# Fitting a nanobody to a RelE-family toxin

The target is a RelE-family toxin from a Lactobacillaceae toxin-antitoxin system. The site consists of a helix, the loop that follows it, and nearby strands, including the N-terminus.

Target sequence: MEVNFYQAGCKNFFKKHVQQTDLIKSRITAAIDQERLTGMSKVKLASRHRVNGCPVYEFRLNLGKIGSARLAFTVANEQATVYFISSKLQKSSFSHDVERIIEKIC

Starting nanobody: QLQLVESGGGLVQAGGSLRLSCTASGSASIMGWFRQGPGKEREFVAYIRSSGGSTYYADSVKGRFTISRDNAKNTLYLQMNSLKSEDTAVYYCAAARRFPPGSPVWGKGTRVTVSS

This is the structural model for those sequences.
């Protein structure tokens, strides 16, 4: 599915990986599509809050030499929007950061 | 319930070709192939989306395998060329109709053996 990136939530992560930005975006797109085929076993709710009526999902992605990251996204009309990406892998600190980002959108 | 049936597996010499088929009992928005080699975990091979026909391949098969689909027949194909012994596996078809997909939908698999 097409994936869009919310700049305020994603810019700090992509600044750390400028030369790999296209590769990372491609792997995020493929990971979301692959999770559709495997029953979403690695995907959980990131927050009790919704963005424009959509649930906010999160999952952890292995990016090889770049390391691991966790991301939060919504889906509407077969398009995904990634609202936050972080190298923080602990769920509680990640969820707190996501809620701060999505509160400013609403 | 969506059902998937794979066919086309068999024994082939290294460097040879096979075409796998997967027939679905209904339409799906995304379909793909996974495989499990002897003593290995199941791994992704390729997927194709019904909308726009977008495809994606695992690095190990890129340039050798081609995924395609016939939406009128609800059939997914995997053309496998330049086969290697490392391609020996049970190949599974998978499908999803919508996001979120609910339970995974898998076929029972078709065996491909590549002899050297």
């Amino acid at each position: 599915m097409e994936v869009n990136f919310y700049q305020a939530g994603c810019k700090n992560f992509f600044k750390k990986h400028v030369q790999q930005t296209d590769l990372i975006k491609s792997r995020i797109t493929a990971a979301i599509d692959q999770e559709r085929l495997t029953g979403m076993s690695k995907v959980k709710l990131a927050s009790r809050h919704r963005v424009n009526g959509c649930p906010v999902y999160e999952f952890r992605l292995n990016l090889g030499k770049i390391g691991s990251a966790r991301l939060a996204f919504t889906v509407a009309n077969e398009q995904a929007t990634v609202y936050f990406i972080s190298s923080k892998l602990q769920k509680s600190s990640f969820s707190h950061d996501v809620e701060r980002i999505i509160e400013k959108i609403c | 319930q969506l059902q998937l049936v794979e066919s086309g597996g068999g024994l082939v010499q290294a460097g040879g070709s096979l075409r796998l088929s997967c027939t679905a009992s209904g339409s799906a928005s995304i379909m793909g192939w996974f495989r499990q080699g002897p003593g290995k975990e199941r791994e992704f091979v390729a997927y194709i989306r019904s909308s726009g026909g977008s495809t994606y391949y695992a690095d190990s098969v890129k340039g050798r395998f081609t995924i395609s689909r016939d939406n009128a027949k609800n059939t997914l194909y995997l053309q496998m060329n330049s086969l290697k012994s490392e391609d020996t596996a049970v190949y599974y078809c998978a499908a999803a109709r919508r996001f979120p997909p609910g339970s995974p939908v898998w076929g029972k698999g078709t065996r491909v053996t590549v002899s050297s």

All structures and outcomes here are computed predictions, and no affinity has been measured. Numbering is sequential along each chain rather than by an antibody scheme. Each step changes the current lead, the best design so far, and is compared with it.

## Along the helix and the loop beyond it

Step 1 combines G32→L and P101→L. Binder G32 only grazes target L37, while P101 rests against target R36, G39 and M40. The modelled interaction gets weaker, and both changes are dropped. The variant cannot be placed reliably, so its contacts offer no explanation.

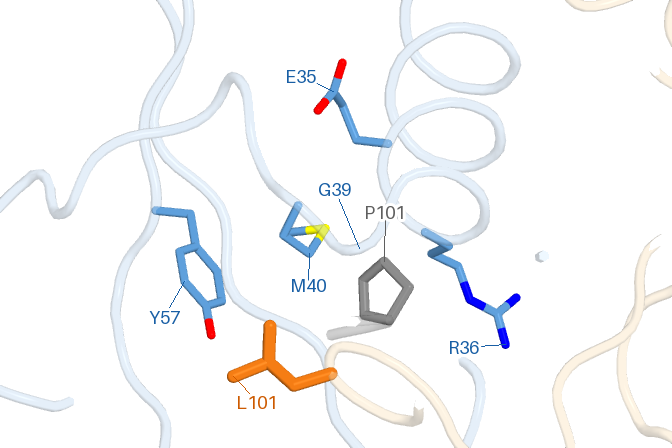
P101→L near target R36, G39 and M40, with the old side chain gray, the new one orange and the target's residues blue. These views use one predicted model apiece and draw its polar contacts as dashes; the discussion ignores those that don't recur across predictions.

Step 2 is Y47→R. The binder's tyrosine lies across target A30, D33 and Q34 and hydrogen-bonds to D33. The result is a weaker modelled interaction, so tyrosine stays. No dependable pose emerges, but a flexible, charged chain may be a poor substitute for the ring, even beside an aspartate.

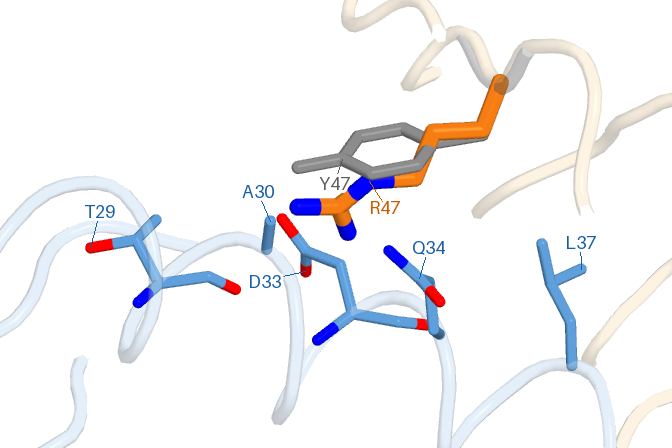
Y47→R laid onto the earlier pose, beside target A30, D33 and Q34.

Step 3 pairs Y56→A with G102→L. Binder Y56 contacts target A30, and G102 brushes target G39. The modelled interaction weakens, and neither change is kept. With the pose uncertain, lost aromatic contact and a less flexible loop are both plausible causes.

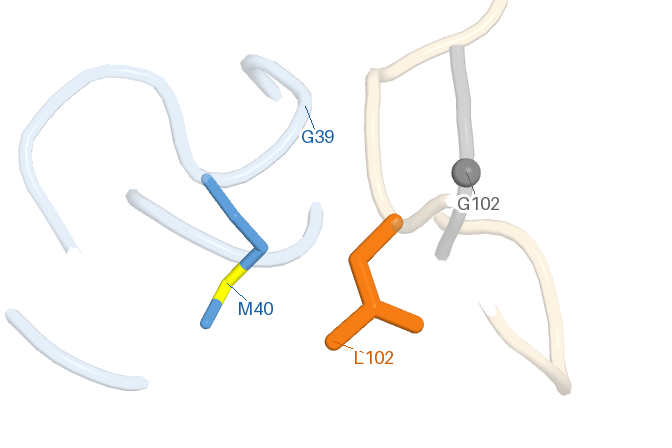
G102→L laid onto the earlier pose, near target G39 and M40.

Step 4, P104→S, replaces a proline that sits against target T38 and G39. The modelled interaction gets stronger, and this becomes the current lead. Serine touches target L37 and hydrogen-bonds to the backbone of L37 and G39. Helix ends expose backbone groups that a small hydroxyl can reach, which probably explains the gain. Elsewhere, binder S29 bonds to target E78 and binder Y47 reaches target L37, although binder F99 loses contact with target M1, R36 and M40.

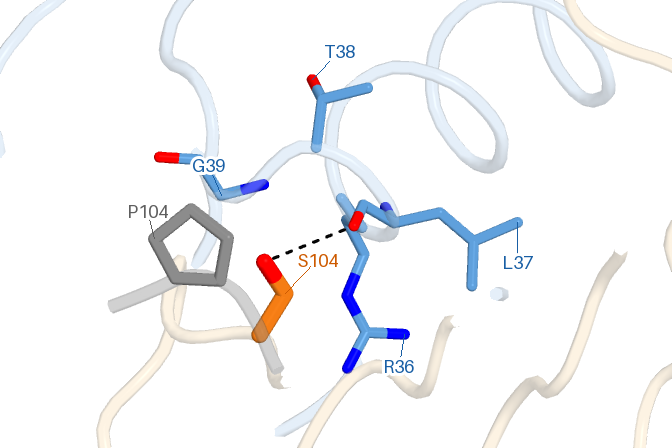
P104→S beside target L37, T38 and G39, with the old binder laid onto the new pose.

## The face of the helix

Step 5 tries Y47→W, where tyrosine now spans target A30, D33, Q34 and L37 and still bonds to D33. The modelled interaction becomes much weaker, and the change is discarded. There is no trustworthy pose, though the indole is bulkier and lacks the hydroxyl, so aromatic character alone seems insufficient.

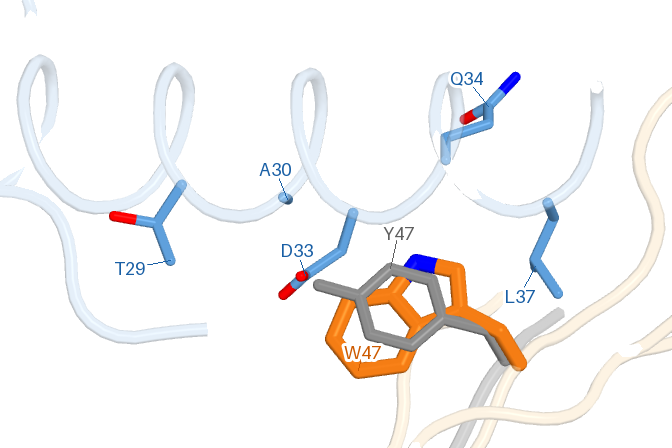
Y47→W with target A30, D33, Q34 and L37.

Step 6 changes the same tyrosine, Y47→Q, along with S103→D, at a serine that skims target R36 and G39. The modelled interaction is essentially unchanged, and the current lead stands. Glutamine contacts target D33 and bonds to the backbone of A30 and Q34, while the new aspartate finds no steady partner. Neighbouring contacts shift too, with binder R49 gaining a bond to the backbone of target M1 and binder S29 losing its bond to target E78. Glutamine's hydrogen bonds may compensate for the missing ring.

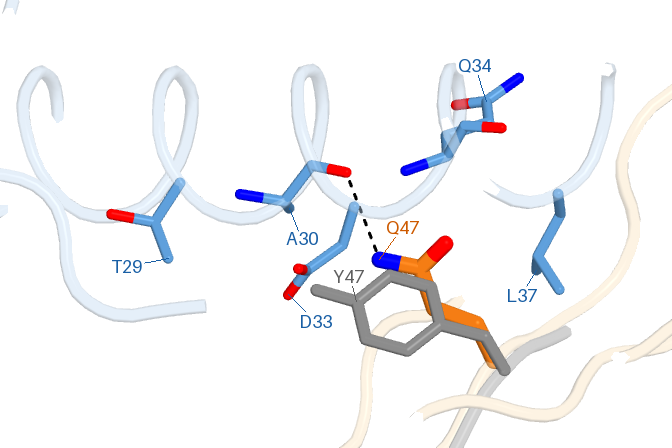
Y47→Q with target A30, D33 and Q34.

## The helix end and its surroundings

Step 7 brings A96→S and S104→D. Binder A96 lies against target R36, and S104 bonds to the backbone of target L37 and G39. The modelled interaction weakens sharply, and the pair is dropped. The pose is unresolved, but a carboxylate would be expected to clash electrostatically with carbonyls at a helix end. The change at 96 could also contribute.

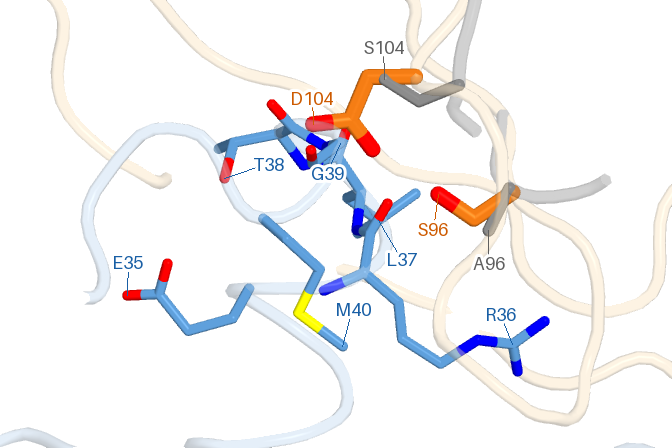
S104→D and A96→S laid onto the earlier pose, near target R36, L37 and G39.

Step 8 combines I30→V with S104→L. Binder I30 nestles against target D33, R36 and L37, and S104 holds the helix end as before. A much weaker modelled interaction follows, so both residues stay as they were. No reliable structure separates the effects, though valine offers less surface and leucine's side chain cannot hydrogen-bond.

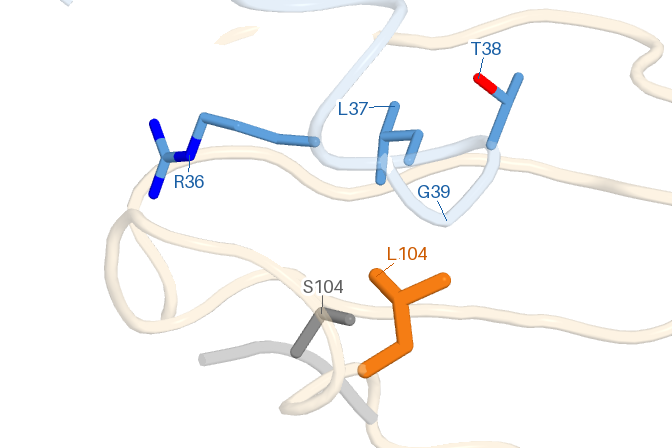
S104→L with target L37, T38 and G39.

In step 9 the changes are R49→K and R97→G. Binder R49 touches target M1 and forms a salt bridge with D33, while R97 just reaches target R36. The modelled interaction gets weaker, and neither is retained. Without a firm pose, lysine's shorter reach and a looser loop around glycine remain guesses.

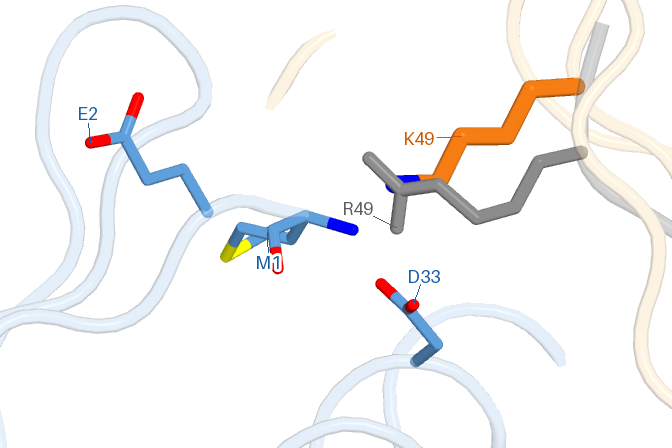
R49→K with target M1, E2 and D33.

Step 10 makes S29→P and P100→G. Binder S29 hydrogen-bonds to target R36 and E78, whereas P100 has no consistent contact. The modelled interaction strengthens, and both changes enter the current lead. The new proline only grazes target R36 and E78, and the glycine is similarly marginal at target G39 and M40. However, binder F99 regains target M1, R36 and M40. Altered loop flexibility may let that ring settle, though neither change can be credited alone.

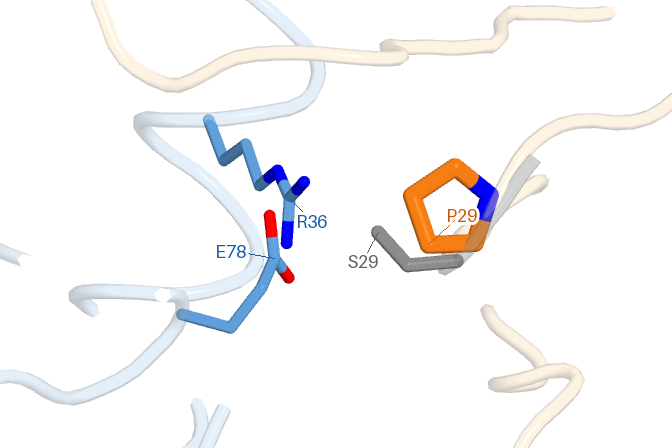
S29→P with target R36 and E78.

Step 11 pairs I30→T with A96→P. Both old residues contact target R36, and the isoleucine also meets D33 and L37. The modelled interaction is far weaker, and the pair is set aside. The variant has no dependable pose. Threonine may be too polar here, or proline may distort the base of the binder's long loop.

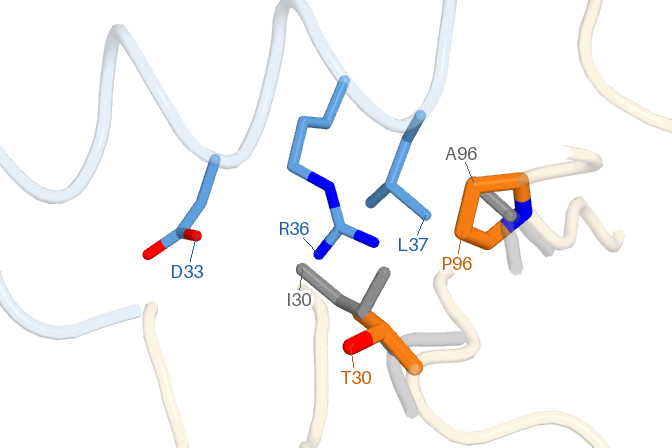
I30→T and A96→P with target D33, R36 and L37.

Step 12, S103→W, replaces a serine in only glancing contact with target R36 and G39. This makes the modelled interaction much weaker, so serine stays. The new contacts are uncertain, but there may simply be no room for an indole in this loop conformation.

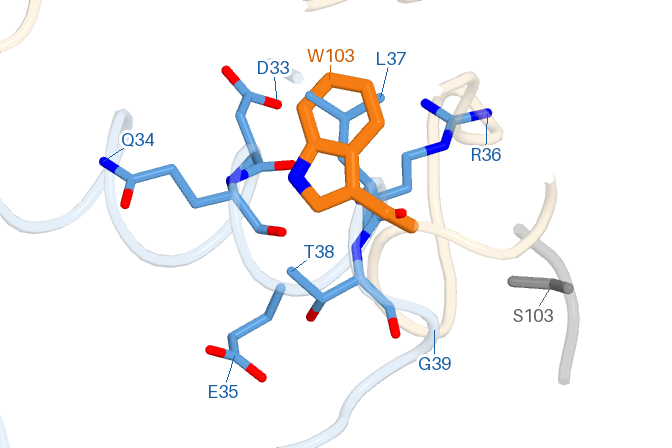
S103→W laid onto the earlier pose, near target R36, L37, T38 and G39.

## From the N-terminus across the helix

Step 13 is R49→Y. In the current lead, the arginine rests on target M1 and bonds to its backbone. The modelled interaction gets stronger, and tyrosine is carried forward. It keeps that backbone bond, lies against target D33, and hydrogen-bonds to D33 and R36. Binder D59 also gains a salt bridge with target R27. A rigid ring whose hydroxyl can both donate and accept hydrogen bonds seems well suited to this patch of mixed charge.

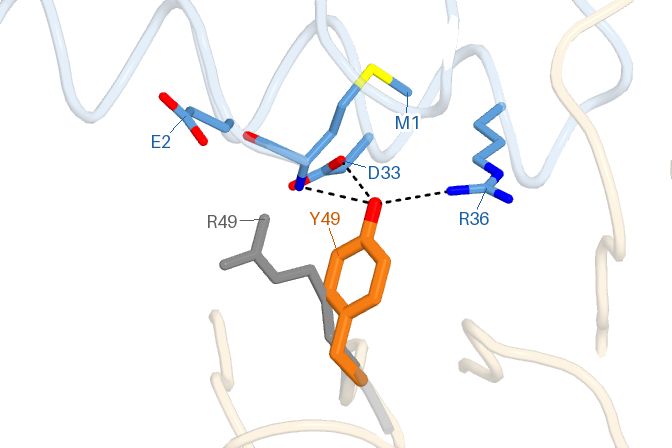
R49→Y with target M1, D33 and R36.

Step 14 tries Y47→L, at the tyrosine that covers target A30, D33, Q34 and L37 and bonds to D33. The modelled interaction weakens greatly, and the change is dropped. Leucine retains contact only with target D33 and L37 and makes no hydrogen bond, while binder Y49 loses its bond to target R36. Taken together, the variants at 47 suggest a need for an uncharged, hydrogen-bonding side chain no bulkier than tyrosine.

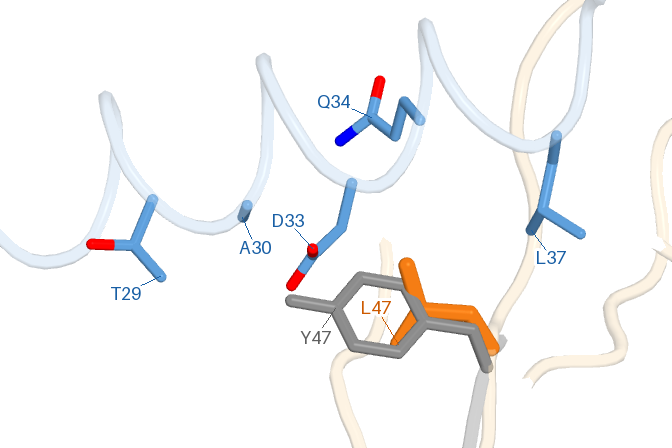
Y47→L with target A30, D33, Q34 and L37.

## The binder's long loop at the helix end

Step 15 combines R98→Q and S104→I. Binder R98 brushes target R36 and E78, while S104 contacts target L37 and T38 and bonds to the backbone of L37 and G39. The modelled interaction comes out much weaker, and neither is kept. No reliable pose is available, though isoleucine's side chain cannot reproduce serine's bonds.

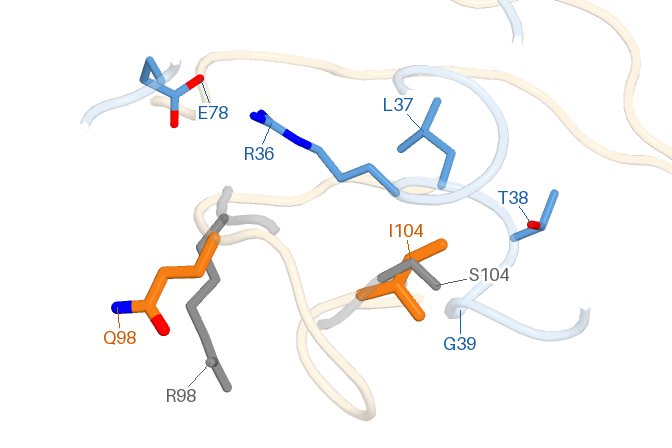
S104→I and R98→Q with target R36, L37, G39 and E78.

Step 16 makes R98→Q alone, at the arginine that skirts target R36 and E78. The modelled interaction holds about level, leaving the current lead in place. Glutamine grazes target R36, and binder F99 picks up target I32. This points to S104→I as the likely cause of the loss in step 15.

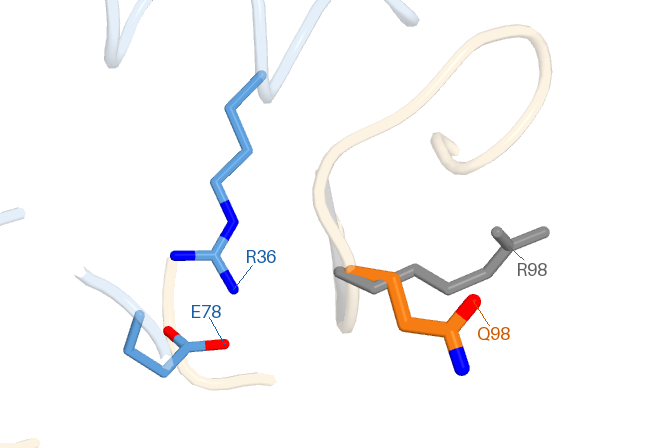
R98→Q with target R36 and E78.

Step 17 pairs Y49→K with S104→A. Binder Y49 bonds to target M1, D33 and R36, and S104 to the backbone of target L37 and G39. The modelled interaction gets much weaker, and both are discarded. Lysine makes only a salt bridge with target D33, alanine merely touches target L37, and binder D59 loses target R27. The salt bridge apparently cannot replace the lost hydrogen bonds, although each change's share is unknown.

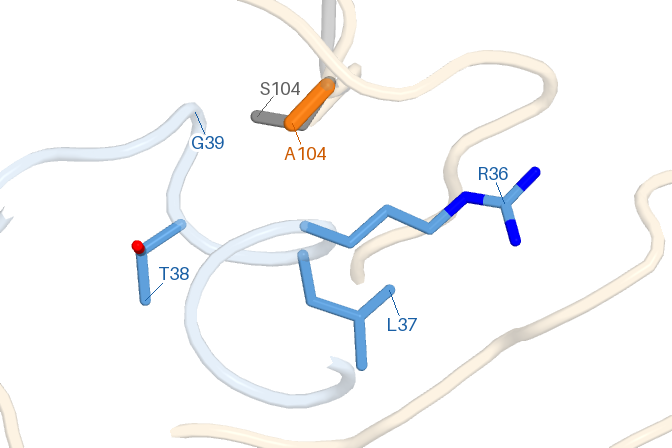
S104→A with target L37, T38 and G39.

## The whole interface

The best design comes from step 13 and carries S29→P, R49→Y, P100→G and P104→S. Its modelled interaction is much stronger than the starting design's, with moderate confidence in the predicted interface.

Final nanobody: QLQLVESGGGLVQAGGSLRLSCTASGSAPIMGWFRQGPGKEREFVAYIYSSGGSTYYADSVKGRFTISRDNAKNTLYLQMNSLKSEDTAVYYCAAARRFGPGSSVWGKGTRVTVSS

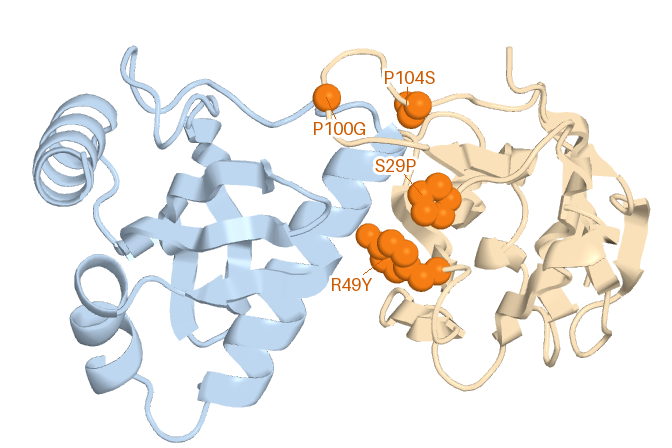
The final complex, with the target pale blue, the binder pale orange and the side chains that differ from the start as orange spheres.

The predictions favor a binder that covers the helix with nonpolar surface and adds uncharged hydrogen-bonding groups. Binder I30, F34, F44, Y56, A96 and W106 line the helix, and F99 sits among target M1, R36, M40, Y57, F73 and V75, although none of these binder residues is changed on its own. Proline at binder position 29 and glycine at 100 are favored as a pair, and 98 tolerates glutamine.

The clearest predicted preferences are at binder positions 47, 49 and 104. Position 47 wants tyrosine across the helix, or possibly glutamine, rather than arginine, tryptophan or leucine. Position 49 favors tyrosine over a positive charge, linking the target's N-terminus to its helix. Position 104 favors serine's small hydroxyl against the backbone at the helix end, and the predictions argue against nonpolar or acidic replacements there, and against tryptophan next door at 103.